# Design review: a helical minibinder against MxaD

The binder covered a surface of MxaD, a protein from Pseudomonadota, where several proline-containing loops and a short piece of strand met a helix. The middle of this surface was largely hydrophobic, with charged side chains around its edges.

Target sequence: MRALALAAAVVAMASGAATAHGPTRQKLVESVEIDKPVEKVWAVIGNFDALSKWHPVIASSVADKGNDIGSTRHLVLKAPGDPSFDEVLDKYDAGAHSYKYEIPKVDPKVLPVNNYTSTLSVSDNGKGGSTVEWKGAFYRGYMLNDPPEDLNDENSVKAVRGVYRAGLDNLKKVVETAP

Starting binder, 68 residues: NNENSSESSKEEIRREIRVLRARLRALRRELREAKRNGGASPEEIRRIYMRMFMLMIELAAAKAELNQ

Computed backbone of the complex, before any changes:
Amino acid sequence: MRALALAAAVVAMASGAATAHGPTRQKLVESVEIDKPVEKVWAVIGNFDALSKWHPVIASSVADKGNDIGSTRHLVLKAPGDPSFDEVLDKYDAGAHSYKYEIPKVDPKVLPVNNYTSTLSVSDNGKGGSTVEWKGAFYRGYMLNDPPEDLNDENSVKAVRGVYRAGLDNLKKVVETAP
Amino acid sequence: NNENSSESSKEEIRREIRVLRARLRALRRELREAKRNGGASPEEIRRIYMRMFMLMIELAAAKAELNQ
């Protein structure tokens, strides 16, 4: 009888550990300060199809309905095998200099994420320049417990942060060196 | 002074870029061999692609930093 109680305690501890680790929604905010007015920055980033004009790892970006809600941009990356994926526009507000989009179908060769949404915006920084903010919300690429390392939380965040930093840092250069 | 320190930092970034390019070339060879051999699992192929993509991101960031 005491042996059964000890066996039950061990099983309960193992079972509790196995069920505690479902995915947590990750949120990420990256920004850059650009020494140009909001309208100069928005002229570069504001069209949903403009991503390839300022993001250094995007080879092409084509939107089927421009800036209309539900517009799909098809992205081709500058990576071996020319991976591509679609993003769908969810919200567009030219007056607030902001748009929100999502990835309806994940390509694990591109981004190790699930249920990815993002907002890109620019605002006046109060010093004659602008703050560009790129926000993401997503799950890791492997939704079950015990993800492989390349699809875990840490590496999903690292991948998204890398995309945001590469884009924002190049955007600063593009806007600040334009005539 | 700041000018000499800035050029020393840029030389370090150039070295990083060379290392990243060499690693990317090695991963491209690894990908070709994995596809040619026919024995690589879809998971193994995906891991190579993801590593190549992360190196491309690092390379883009380093190039941007160099050209500041």

The starting design lay on the target through its second helix. Binder residues R46, R47, Y49 and M50 faced the target loops around K109 and D150. Farther along, binder F53 and I57 covered a patch formed by the target's V57, L77, G162 and V163. All structures and mutation effects described here came from computation, and none from experiment.

## The central patch and neighboring loops

Trial 1 placed F53→L in the middle of the binder's second helix, and the mutation was predicted to be unfavorable to binding. The phenylalanine had rested against target L77 and V163, whereas the leucine variant could not be placed reliably on the target. Leucine is also hydrophobic, but it may have been too short to span the patch.

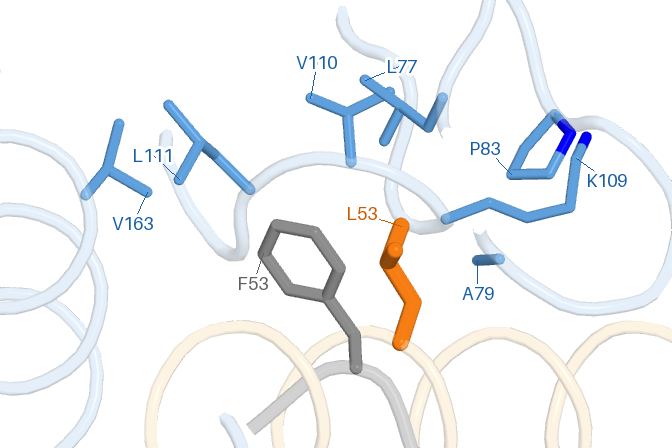
F53→L, with the old side chain in gray, the new one in orange, and target residues including L77, V110 and V163 in blue. Dashes in these pictures mark polar contacts in a single prediction; the text goes by what most predictions agree on, which may be fewer bonds.

In trial 2, R47→N was a step backward in predicted binding from the running best, still the starting design. The arginine, early in the second helix, had lain against target D150, and the variant gave no dependable model of the complex. A short, neutral amide probably suited this acidic neighbor less well than a long, positive side chain.

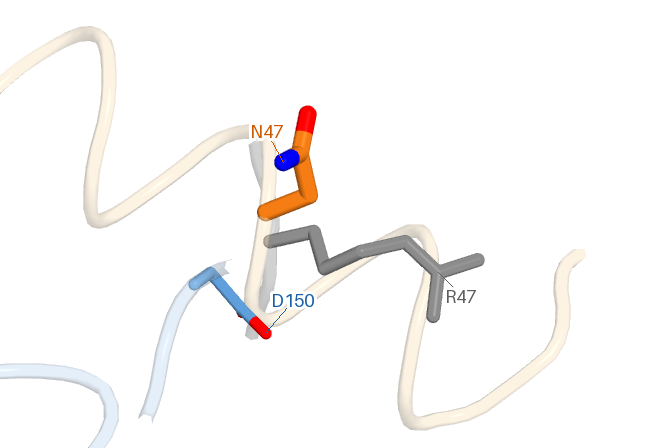
R47→N, shown with target D150.

One helical turn along, M50→I made predicted binding stronger in trial 3 and was carried forward. The methionine had touched target P112 and D150, while the isoleucine kept D150 and exchanged P112 for K109. Its compact, less flexible side chain may have fitted better between the two loops.

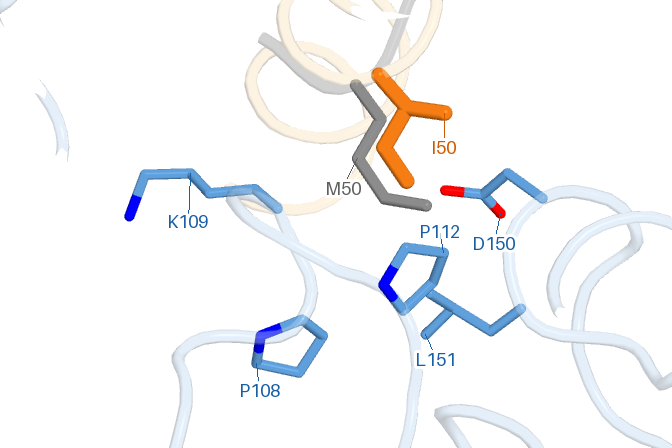
M50→I among target P108, K109, P112, D150 and L151.

Trial 4 tested R46→L at the near end of the binding face: a probable impairment, and a large one by the prediction. In the running best, binder R46 lay against target K109 and L151 and formed a salt bridge with D150. The leucine variant had no trustworthy bound position, plausibly because it could offer hydrophobic contact but no charge pairing.

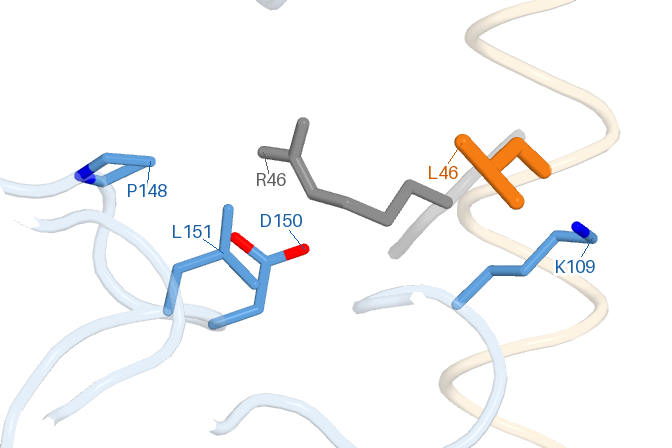
R46→L beside target K109, P148, D150 and L151.

In trial 5, I57→L, farther along the second helix, appeared from the modelling to be highly favorable to binding, and it joined the running best. The isoleucine had contacted target V57, G162, V163 and A166, and the leucine kept all but A166. New contacts arose elsewhere: binder Y49 with target P80, binder F53 with target V57, and binder A64 with target D169. Leucine branches farther from the backbone than isoleucine, which may have let the whole helix settle more closely.

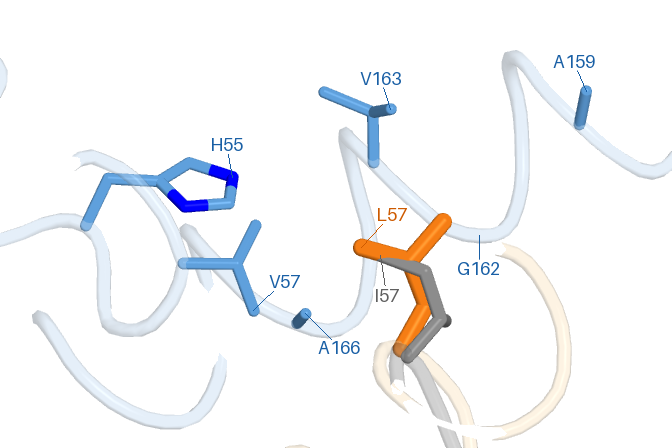
I57→L, with target residues including V57, G162, V163 and A166.

Trial 6 introduced R47→L, which in terms of predicted binding was a long step backward from the running best. Arginine had contacted target D150, but with leucine the binder's placement became uncertain. Since a polar and a hydrophobic replacement had both fared poorly, the missing charge or reach was the likely cause.

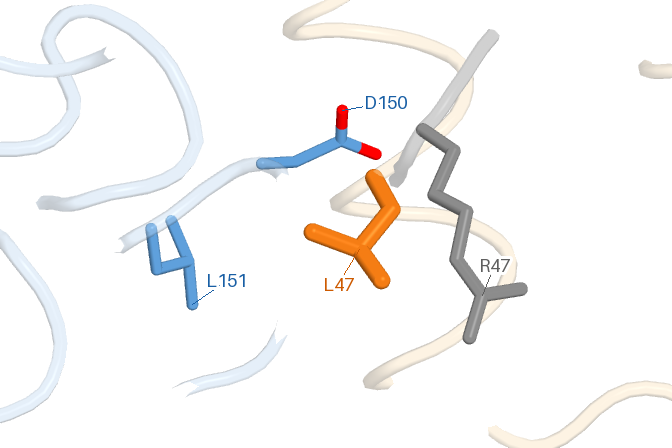
R47→L next to target D150 and L151.

## The loop around target P80

In trial 7, Y49→R on the second helix made computed binding weaker. The tyrosine had lain against both P80 and K109 of the target. The arginine instead made a hydrogen bond to the backbone of P80, and binder I50 also lost its contact with K109. The new bond apparently did not repay the lost packing, and a positive charge may have been unwelcome near the target's lysine.

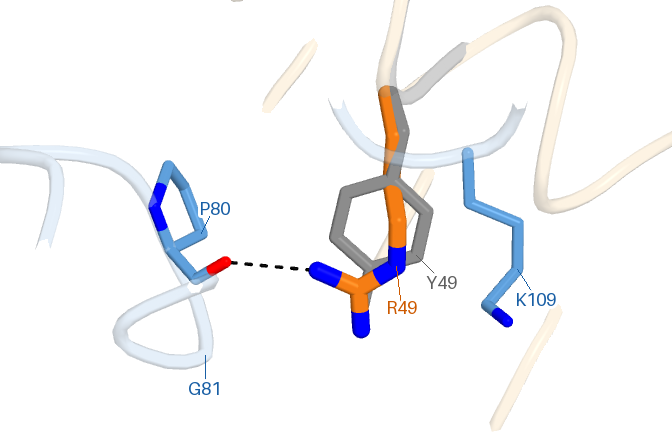
Y49→R, shown with target P80, G81 and K109.

Trial 8 made M56→V, two turns farther along: a probable wash for predicted binding, so methionine stayed. It had reached target K78 and A79, while the shorter valine touched target V57, and binder F53 lost its own contact with that residue. The gains and losses may simply have balanced.

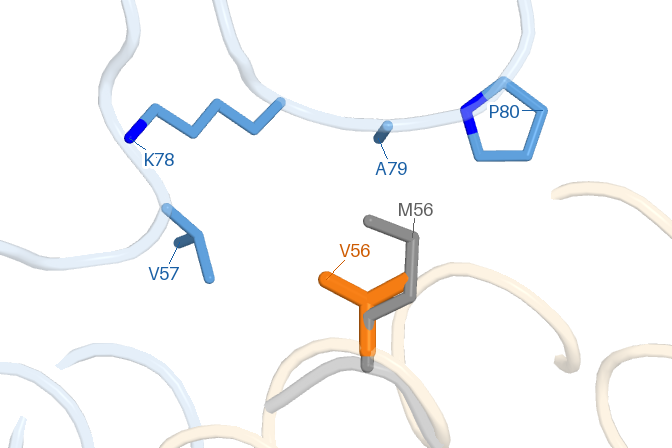
M56→V among target V57, K78, A79 and P80.

## The acidic loop and the hydrophobic center

In trial 9, R46→N seemed, when modelled in the running best, to be very unfavorable to binding. Asparagine touched target P108 in place of the arginine's contacts with K109, L151 and D150. Binder R47 and R51 both formed salt bridges with target D150, while binder I50 lost contact with it. These substitute bridges did not rescue the design, suggesting that the position and packing of R46 mattered as well as its charge.

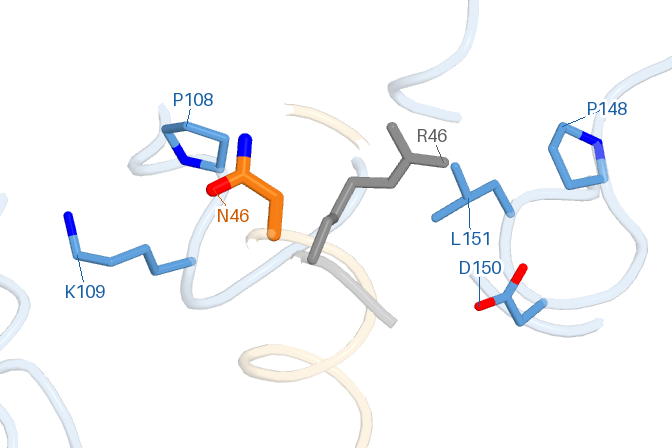
R46→N, with target residues including P108, K109, D150 and L151.

In trial 10, L57→E fell far behind the running best in expected binding. The leucine had covered target V57, G162 and V163, and no reliable complex emerged for the glutamate. Burying a carboxylate on this nonpolar surface would likely strip away its water without supplying a partner for its charge.

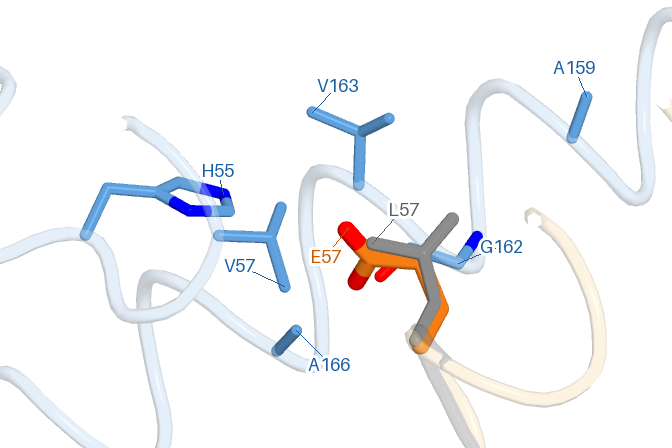
L57→E, with the variant laid onto the earlier design's pose, near target H55, V57, G162 and V163.

F53→M, in trial 11, made predicted binding essentially no different and was not kept. The ring had sat against target V57, L77 and V163, whereas methionine only grazed L77, A79 and V110. Those thinner contacts did not explain the even result. Methionine's length and flexibility may have let it serve where leucine had not, although leucine was tested in an earlier design.

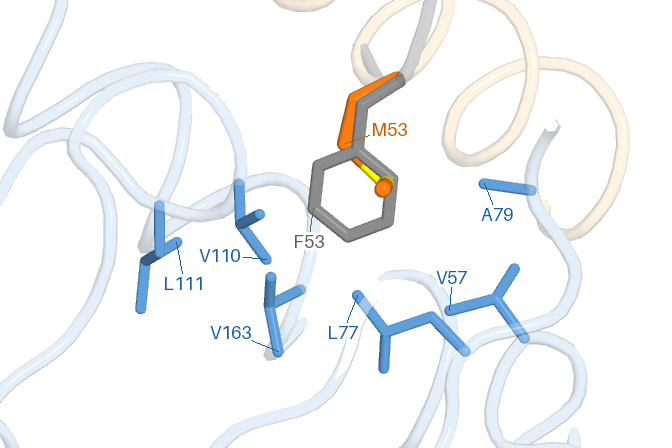
F53→M, with target residues including V57, L77, A79, V110 and V163.

Trial 12 tested R46→I: a probable severe impairment of modelled binding. Isoleucine could not reproduce the arginine's salt bridge to target D150, and the variant's position on the target was unresolved. Together with the leucine and asparagine results, this suggested a need for a long, positive side chain here.

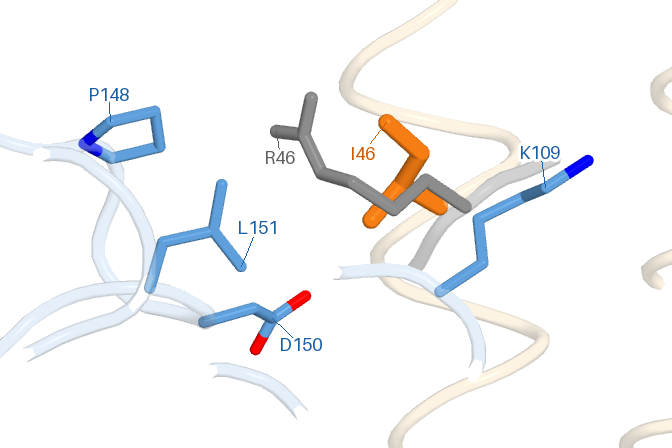
R46→I beside target K109, P148, D150 and L151.

## The target helix around D169

In trial 13, A61→D, late in the binder's second helix, was computed to be favorable to binding and entered the running best. Alanine had only brushed target A166 and D169, while aspartate made fuller contact with both and with R165. It also put a negative charge close to target D169, and binder E65 now lay near that residue too. The added packing, perhaps helped by the positive charge of R165, presumably outweighed the repulsion, though no salt bridge was seen there.

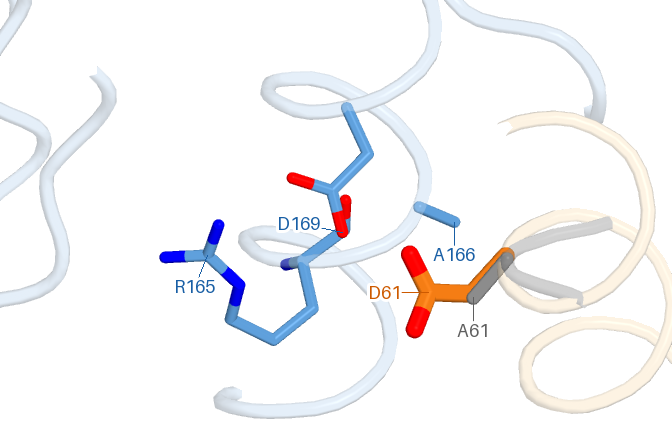
A61→D, shown with target R165, A166 and D169.

## The edge of the interface and beyond

In trial 14, R47→K was neither a gain nor a loss in predicted binding, and the running best kept its arginine. Lysine lay against target D150 just as arginine had. Set beside the asparagine and leucine results, this supported the inference that either long, positive side chain could serve.

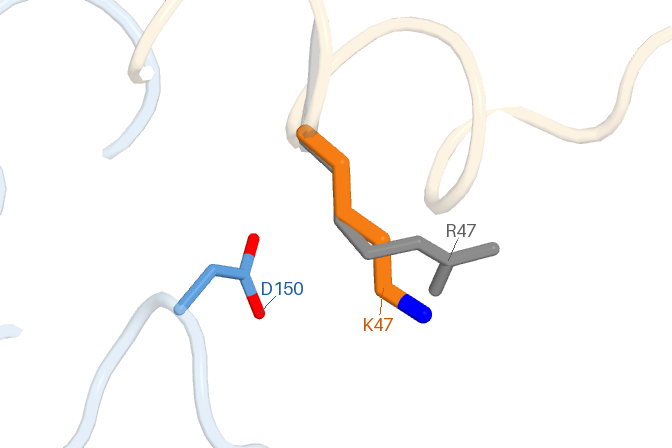
R47→K next to target D150.

In trial 15, R28→E in the binder's first helix left computed binding about the same and was not adopted. Neither side chain made lasting contact with the target, which probably explained why even a charge reversal mattered so little.

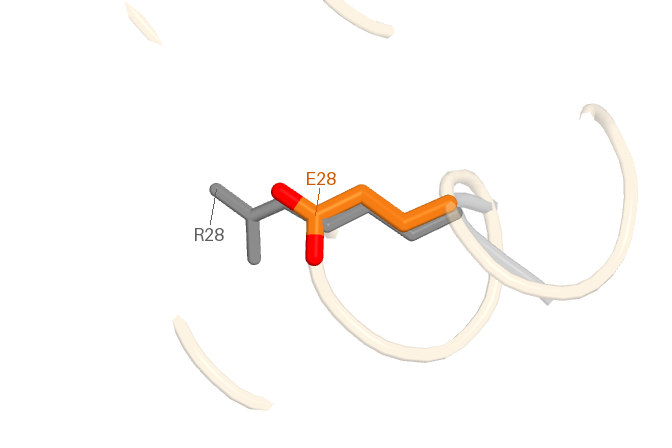
R28→E, with no target residue close enough to be drawn.

## The whole interface

The best design was the one from trial 13, carrying M50→I, I57→L and A61→D. It was predicted to bind far better than the starting design, and its interface was modelled with confidence.

Final binder: NNENSSESSKEEIRREIRVLRARLRALRRELREAKRNGGASPEEIRRIYIRMFMLMLELADAKAELNQ

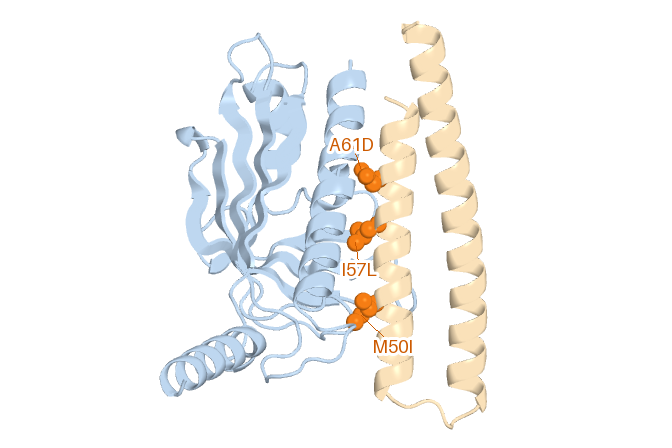
The final complex, with the target in pale blue, the binder in pale orange, and the side chains that differ from the start as orange spheres.

The predictions favored a helix with a hydrophobic center and a positively charged end facing target D150. At the center, they preferred leucine at binder position 57, over target V57, G162 and V163, and phenylalanine or methionine at position 53. Toward the loops, they favored arginine at binder position 46, arginine or lysine at 47, tyrosine at 49 and isoleucine at 50. At the other end, aspartate at 61 did better than alanine against the target helix. Binder position 56 tolerated valine, and position 28 tolerated a reversed charge. The changes to avoid, by these predictions, were shorter uncharged residues at 46 or 47, arginine at 49, leucine at 53, and glutamate on the hydrophobic patch at 57.